The target is the ribosome-associated translation inhibitor RaiA, from Rikenellaceae.

Target sequence: MNVQIQSVKFDAGQQLLDFIQKKMDRLDRFVDERAGDVEVVLRLDPDSEKGNKVVVVSLHVPGSDIRVEERAFTFEEAIDNSMDVIKRQLEKAKAKFEK

Starting nanobody (numbered sequentially, not by an antibody scheme): QVQLQESGGGLVQPGGSLRLSCAASGSISSDNLMGWYRQAPGKQREPVAISTSVGLTYYAEPVKGRFTISRDNAQNKVYLQMNSLKPEDTAVYYCWLKEILTDSNSWGQGTQVTVSS

This is the structural model for those sequences.
């Protein structure tokens, strides 16, 4: 899976980039290995009391254009939250159609 | 609470098209599913198409390639474009919304779709 990570107006540390790459490489388990490119945008939003780390994850799979935005006190938490949202929505939606 | 209002049903000939619309109002969490179920006379209500708030889409096998679900998250609306309609598609179509964190379901009142020559 090709993962493109962009940080807006700051330099992300290598440990964070490696963390994101590893998490995104696991998306194939959720989307049946048909995912193409994954884009991850990291943003700081200094005016929020609910955490100032914002992550936007975008990917294209056959039949779907997925975009999720999460905010947290760390980028790692926001990434984990985005994965949880995708997983929950995928599981709940697929269950409606499985026999 | 969440209220759903459908529109766009009607009578069409086989091979025709209809576009269903559903508007959701009220307080809606961001982690949700919206979509369409249908119920034909004498049958159980069945899922037709689902769109998740992050953009995942799923279809029942009989409608794949003929129906397209789309969603406007900013306005909390969902649409079902139904092409190449068949008599077997005749049913009451219900808009449906599920909020995942509360495990709550909301249903519209239904709109009749009739496909007959």
């Amino acid at each position: 899976m090709n993962v493109q990570i962009q940080s807006v107006k700051f330099d992300a540390g290598q440990q964070l980039l490696d963390f994101i790459q590893k998490k995104m490489d696991r998306l194939d388990r959720f989307v049946d290995e048909r995912a193409g490119d994954v884009e991850v945008v990291l943003r700081l939003d200094p005016d929020s009391e609910k955490g100032n780390k914002v992550v936007v994850v975008s990917l294209h799979v056959p039949g779907s254009d997925i975009r999720v935005e999460e905010r947290a006190f760390t980028f790692e938490e926001a990434i984990d939250n985005s994965m949880d949202v995708i997983k929950r929505q995928l599981e709940k939606a697929k269950a409606k159609f499985e026999k | 609470q969440v209220q759903l209002q459908e529109s766009g049903g009607g009578l069409v000939q086989p091979g025709g098209s209809l576009r269903l619309s559903c508007a959701a109002s009220g307080s809606i969490s961001s982690d949700n599913l919206m979509g369409w179920y249908r119920q034909a006379p004498g049958k159980q209500r069945e899922p037709v198409a689902i769109s998740t708030s992050v953009g995942l889409t799923y279809y029942a096998e009989p409608v794949k390639g003929r129906f397209t679900i789309s969603r406007d998250n900013a306005q909390n609306k969902v649409y079902l474009q139904m092409n190449s309609l068949k008599p077997e598609d005749t049913a009451v179509y219900y808009c449906w919304l599920k909020e995942i964190l509360t495990d709550s379901n909301s249903w519209g009142q239904g709109t009749q779709v009739t496909v007959s020559s």

All structures and effects on binding described here are computed, and none has been tested by experiment.

## Variant 1: Y58->W

Q: Is Y58->W, in the nanobody's CDR2, predicted to be deleterious to binding?

A: Yes, severely so. In the starting design, Y58 lies against A93, K94 and F97 on a helix of the target. With tryptophan, the model finds no reliable placement for the nanobody. The larger indole ring may simply not fit against this stretch of helix. The starting design remains the running best.

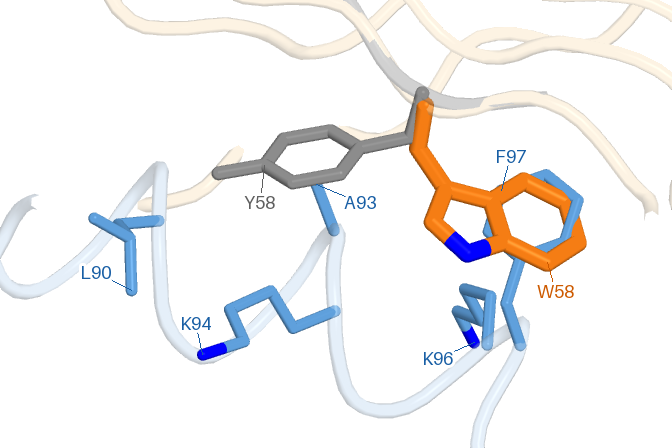
Y58->W overlaid on the earlier pose near target A93, K94 and F97, with the old side chain gray, the new one orange and target residues blue. These views use one predicted model apiece and draw its polar contacts as dashes; some don't hold up in repeat predictions, and the text doesn't count them.

## Variant 2: V54->R

Q: Is predicted binding diminished in the V54->R variant, also in CDR2?

A: Yes, greatly diminished. V54 nestles among the target's I66, V68 and Q89, where a strand meets the helix, and its backbone hydrogen-bonds to Q89 and to the backbone of R67. The arginine variant has no convincing bound arrangement. A long, charged side chain probably suits this snug, largely hydrophobic spot poorly, so valine stays.

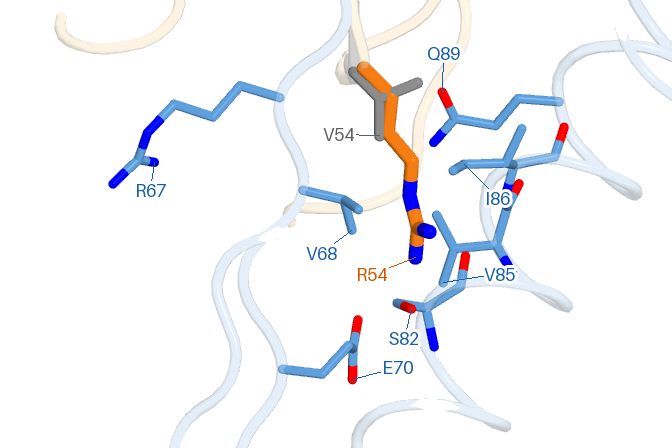
V54->R overlaid on the earlier pose, with target R67, V68 and Q89.

## Variant 3: L56->N

Q: Going by the predictions, would you keep or drop the L56->N variant in CDR2?

A: Drop it; modeled binding suffers badly. L56 covers the target's I66, Q89 and L90, and with asparagine the complex can no longer be modeled with confidence. Asparagine is shorter and polar, so it likely covers less of this greasy surface while leaving its amide short of hydrogen-bond partners.

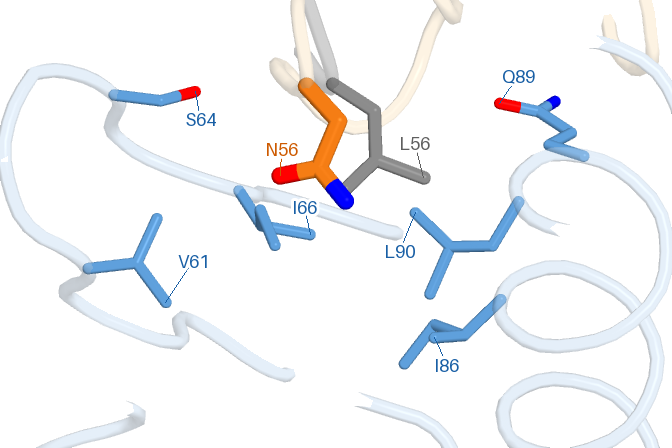
L56->N beside target I66, Q89 and L90.

## Variant 4: Y58->V

Q: Is Y58->V expected to be deleterious to binding?

A: No; it is predicted to be advantageous. Valine touches the target's A93, K94 and F97, just as tyrosine does, so the contacts alone don't explain the gain. Perhaps a compact, branched side chain covers the patch while letting the loop settle more comfortably against the helix. This variant becomes the running best.

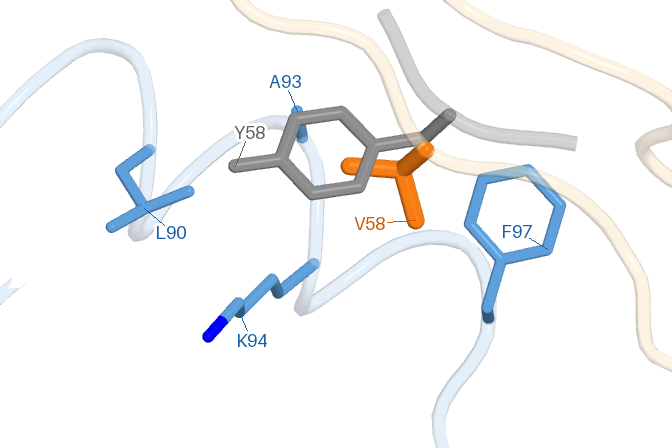
Y58->V beside target A93, K94 and F97.

## Variant 5: Y59->F

Q: Is modeled binding diminished in the Y59->F variant, one step further along CDR2?

A: No, it is essentially undiminished. Y59 only grazes the target's F97, and phenylalanine does the same. The mutation removes just a hydroxyl, which seems to contribute little at this edge of the interface. With nothing gained, the running best keeps Y59.

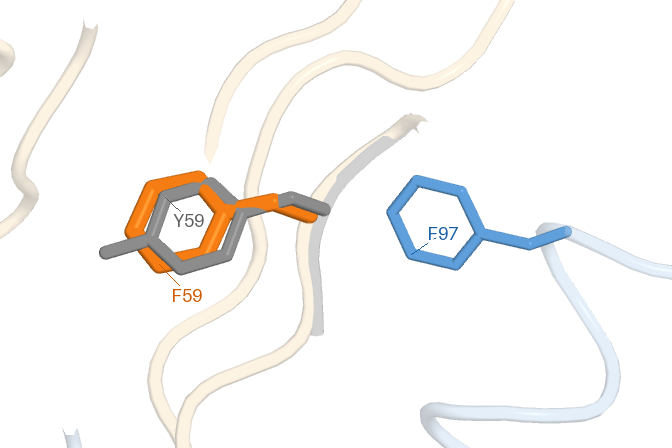
Y59->F near target F97.

## Variant 6: V58->P

Q: Would the predictions have you keep the V58->P variant or drop it?

A: Drop it; expected binding falls sharply. Valine rests on the target's A93, K94 and F97, whereas the proline variant yields no trustworthy complex. Proline is similar in size, but it restricts the backbone and lacks an amide hydrogen. It may distort the stretch of CDR2 that faces the helix.

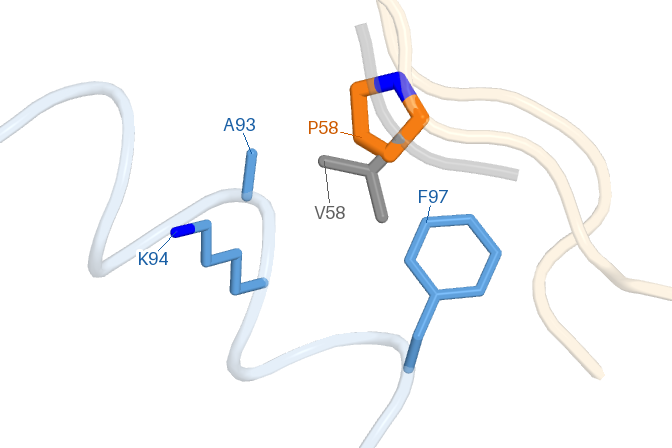
V58->P beside target A93, K94 and F97.

## Variant 7: D31->S, L33->I, I50->T

Q: Are D31->S and L33->I in CDR1, together with I50->T in CDR2, predicted to be deleterious?

A: Yes, strongly deleterious. In the running best, D31 forms a salt bridge with the target's R88 and a hydrogen bond with Q89. L33 lies on target K92 and A93, and I50 on A93, K96 and F97. The variant's placement is uncertain. Losing a charge, reshaping one hydrophobic side chain and making another more polar could each hurt, but their effects can't be separated.

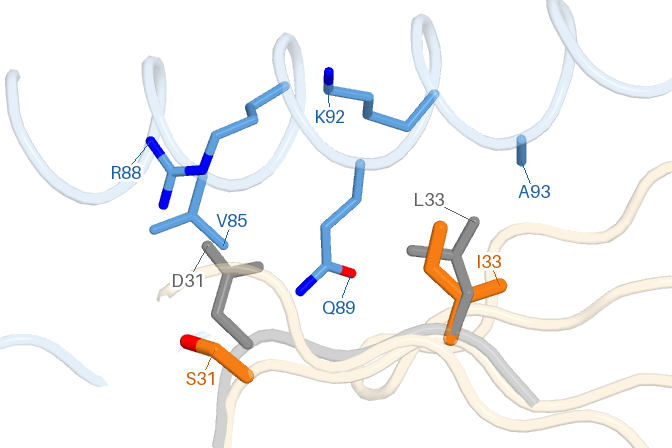
D31->S and L33->I overlaid on the earlier pose, with target R88, Q89, K92 and A93.

## Variant 8: L56->H

Q: Is computed binding diminished in the L56->H variant?

A: Yes, by a wide margin. In the running best, L56 sits among the target's I66, I86, Q89 and L90, and histidine leaves the model without a dependable complex. Unlike asparagine, histidine offers plenty of bulk, yet it fares poorly too. That suggests polarity is the shared problem in these mostly hydrocarbon surroundings.

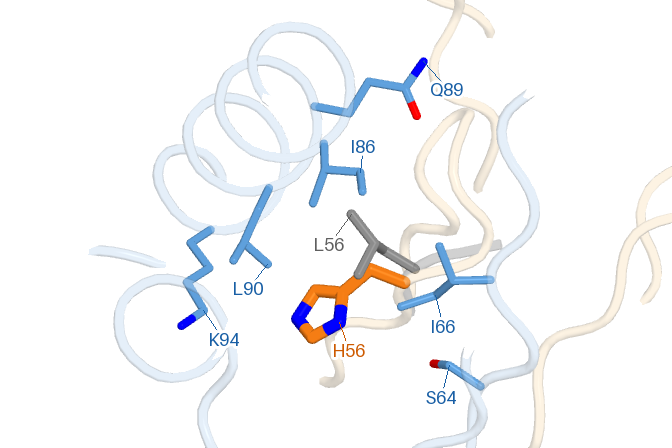
L56->H overlaid on the earlier pose, with target I66, I86, Q89 and L90.

## Variant 9: D31->I, T52->S, V58->Y

Q: On the modeling, would you keep or drop the variant combining D31->I in CDR1 with T52->S and V58->Y in CDR2?

A: Drop it; predicted binding suffers heavily. No clear bound arrangement emerges. Isoleucine cannot replace D31's salt bridge to target R88 or its hydrogen bond to Q89. Serine keeps a hydroxyl but lacks the methyl of T52, which both hydrogen-bonds to and leans on target Q89. Tyrosine undoes the earlier gain at position 58, against target A93, K94 and F97. How the loss divides among them is unknown.

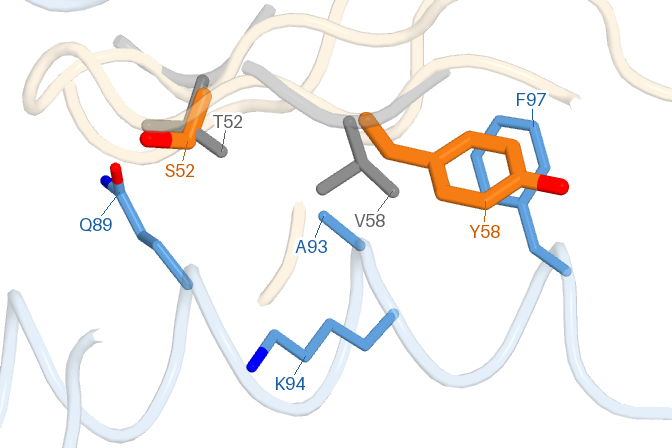
V58->Y and T52->S overlaid on the earlier pose, with target Q89, A93, K94 and F97.

## Variant 10: N32->G

Q: Is N32->G, in CDR1, deleterious to modeled binding?

A: Yes, markedly. N32 only brushes the target's Q89, and glycine makes no lasting contact, but other binder residues lose their hold. D31 gives up its hydrogen bond to target Q89, L33 comes off A93, and I100 in CDR3 comes off R88. N32 probably helps shape the loop and position its neighbors, a job that flexible glycine does poorly.

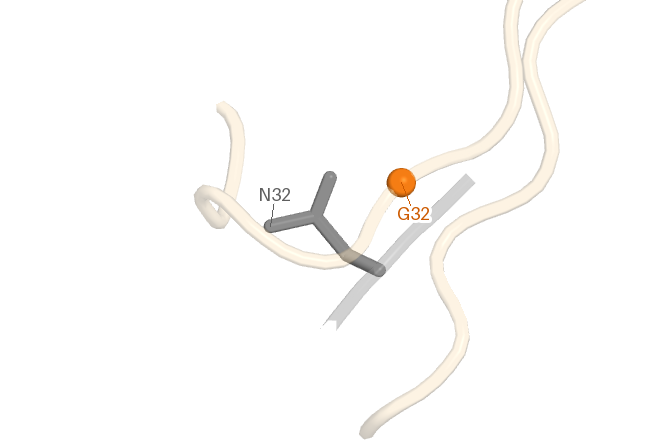
N32->G, with no target residue close enough to be drawn.

## Variant 11: V58->K

Q: Is expected binding diminished in the V58->K variant?

A: Yes, diminished. Lysine still reaches the target's A93, K94 and F97, presumably with the hydrocarbon part of its side chain, so no lost contact accounts for the decline. It does bring a flexible chain and a positive charge close to target K94, which may cost more than valine's compact fit. Valine stays.

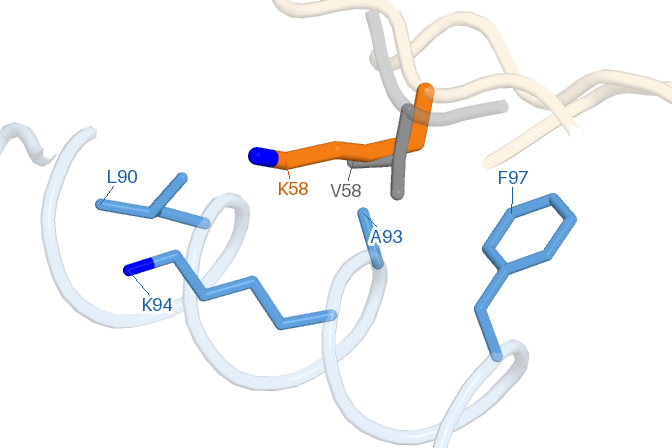
V58->K beside target A93, K94 and F97.

## Variant 12: V58->A

Q: Judging by the model, would you keep the V58->A variant or drop it?

A: Drop it; predicted binding is much poorer. Alanine still touches the target's F97 but loses valine's contacts with A93 and K94. Although the step down from tyrosine to valine helps, smaller is not always better: a lone methyl seems too short to cover this part of the helix.

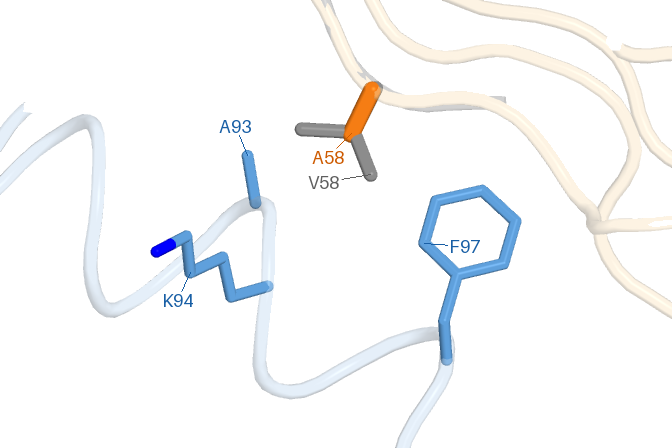
V58->A beside target A93, K94 and F97.

## Variant 13: S30->D

Q: Is S30->D, in CDR1, predicted to be deleterious to binding?

A: No, it is about neutral. Neither serine nor aspartate makes a persistent contact with the target here. An added negative charge might seem useful against a helix rich in lysine and arginine, but this one apparently sits too far away to matter. The running best keeps S30.

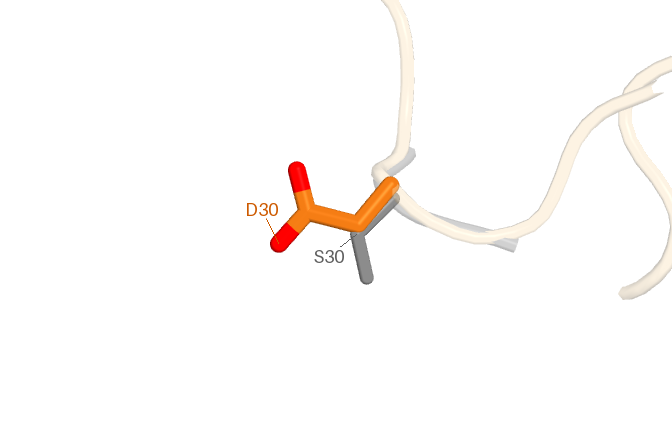
S30->D, with no target residue near enough to appear.

## Variant 14: S30->A, T52->Y, V54->T

Q: Is modeled binding diminished when S30->A in CDR1 joins T52->Y and V54->T in CDR2?

A: Yes, drastically. The model cannot settle on a complex. S30 has no stable contact to lose, which makes the CDR2 mutations the likelier causes, though neither is isolated. Tyrosine may be too large for T52's close hydrogen bond with target Q89. Threonine matches V54's shape but puts a hydroxyl near the target's hydrophobic I66 and V68.

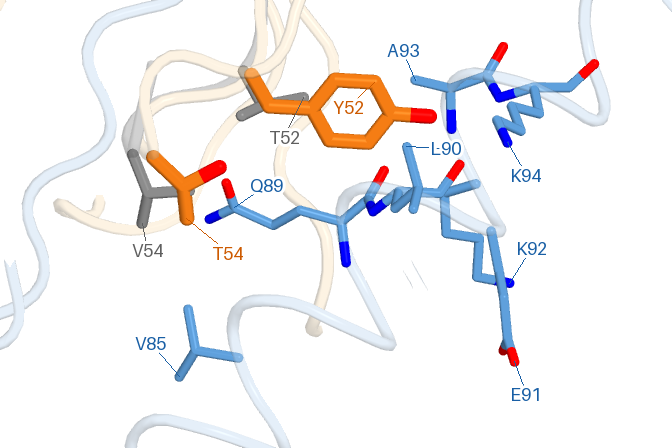
V54->T and T52->Y overlaid on the earlier pose, with target V85, Q89, K92 and A93.

## Variant 15: S53->N, T57->S, V58->L

Q: Do the predictions say to keep or drop the variant with S53->N, T57->S and V58->L, all in CDR2?

A: Drop it; computed binding suffers greatly. Yet most contacts survive. N53 hydrogen-bonds to target Q89 as serine does, and L58 meets the same target residues as valine: A93, K94 and F97. S57 retains the backbone hydrogen bond to target S64 but loses threonine's side-chain bond to it. These modest differences don't clearly explain so large a fall, and no single mutation can be blamed.

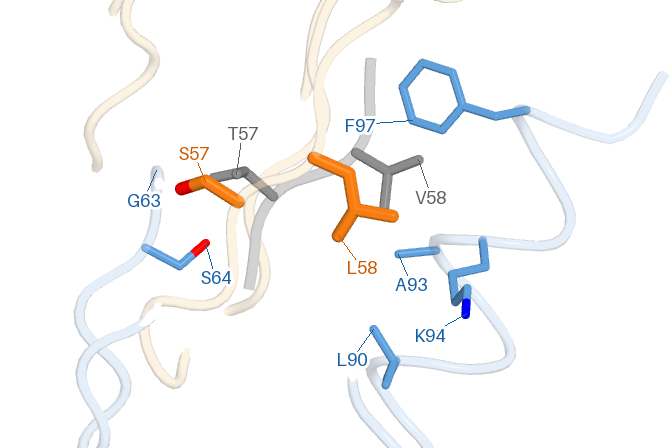
V58->L and T57->S beside target S64, A93, K94 and F97.

## Variant 16: T52->N, L56->N, K98->E

Q: Are T52->N and L56->N in CDR2, plus K98->E in CDR3, expected to be deleterious?

A: Yes, very much so. The variant has no credible predicted placement. K98 lies against the target's like-charged K96, so glutamate looks sensible on paper. But L56->N, which removes leucine from the patch around target I66 and L90, is already very damaging alone, and T52->N alters a hydrogen-bond partner of target Q89. Any benefit of the charge reversal could be masked.

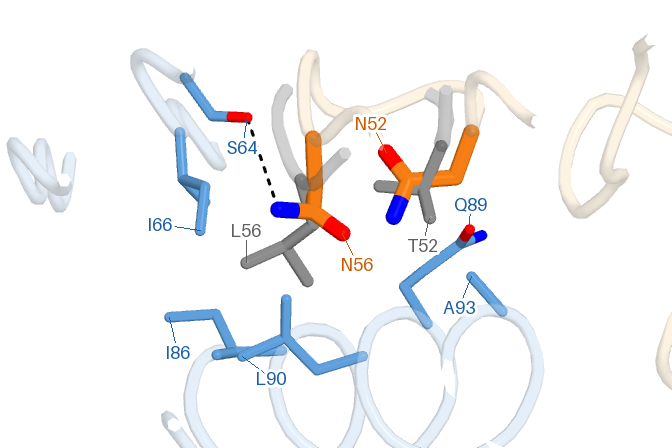
L56->N and T52->N beside target I66, I86, Q89 and L90.

## Variant 17: D31->E

Q: Is predicted binding diminished in the D31->E variant?

A: No; it is enhanced. Glutamate preserves aspartate's salt bridge with target R88 and hydrogen bond to Q89, and it adds a contact with V85. The extra methylene probably lets the side chain lie along the helix while keeping its charge in place. The binder's I100 loses contact with target K92, but the balance is favorable. This is the new running best, carrying E31 and V58.

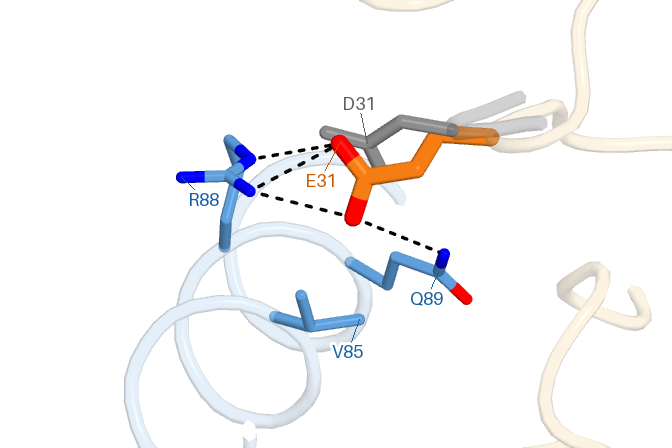
D31->E beside target V85, R88 and Q89.

## Variant 18: L56->F, T57->V, L101->Q

Q: By the predictions, would you keep or drop the variant with L56->F and T57->V in CDR2 and L101->Q in CDR3?

A: Keep it; modeled binding improves. F56 holds on to the target's I66 and L90, trading leucine's contacts with I86 and Q89 for A93 and K94. A broad nonpolar ring plausibly suits a site where polar replacements fare badly. T57 only skims target S64 in the running best, whereas V57 hydrogen-bonds to it through the backbone. Neither L101 nor Q101 engages the target steadily. The gain belongs to the set, and all its mutations are carried forward.

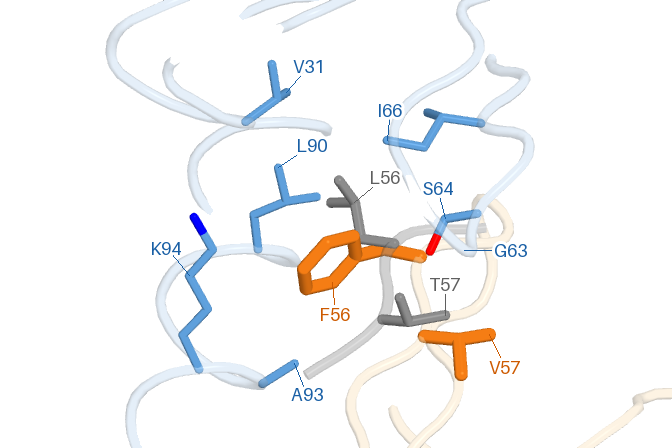
L56->F and T57->V beside target S64, I66, L90, A93 and K94.

## The final design

The best design overall carries D31->E, L56->F, T57->V, Y58->V and L101->Q. Its predicted binding is far better than that of the starting nanobody, and its interface is modeled with confidence.

Final sequence: QVQLQESGGGLVQPGGSLRLSCAASGSISSENLMGWYRQAPGKQREPVAISTSVGFVVYAEPVKGRFTISRDNAQNKVYLQMNSLKPEDTAVYYCWLKEIQTDSNSWGQGTQVTVSS

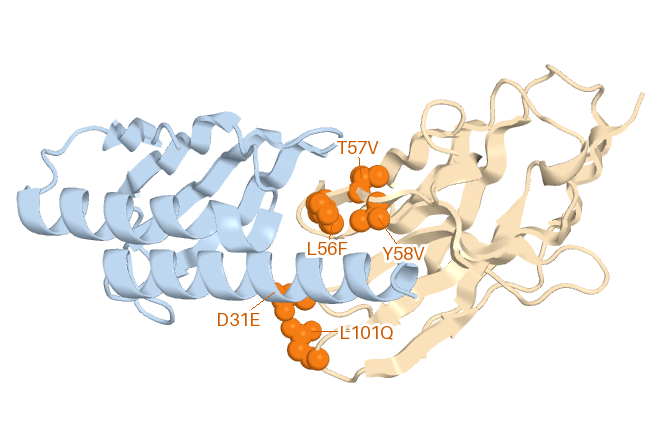
The whole final complex, with the target pale blue, the binder pale orange and the side chains that differ from the start as orange spheres.

## What this target wants

The predictions favor a binder that covers the target's helix from V85 to F97 and the neighboring strand from S64 to V68, with CDR2 doing most of the work. Binder position 54 suits a small hydrophobe whose backbone pairs with target R67. Position 56 suits a larger one over target I66 and L90, either leucine or, as part of the final set, phenylalanine. At position 58, against target A93 and F97, valine is the best residue tried. The binder's L33, P47, I50, A60, W96 and I100 extend the packing along the helix.

The favored polar contacts center on the target's Q89, which hydrogen-bonds with the binder's T52, S53 and V54 backbone, and on R88, which pairs with an acid at binder position 31, preferably glutamate. N32 appears worth keeping for loop support.

The predictions argue against arginine at binder position 54, polar residues at 56 and glycine at 32. At 58 they disfavor large aromatics, alanine, proline and lysine. The mild changes tried alone at peripheral positions 30 and 59 offer little either way.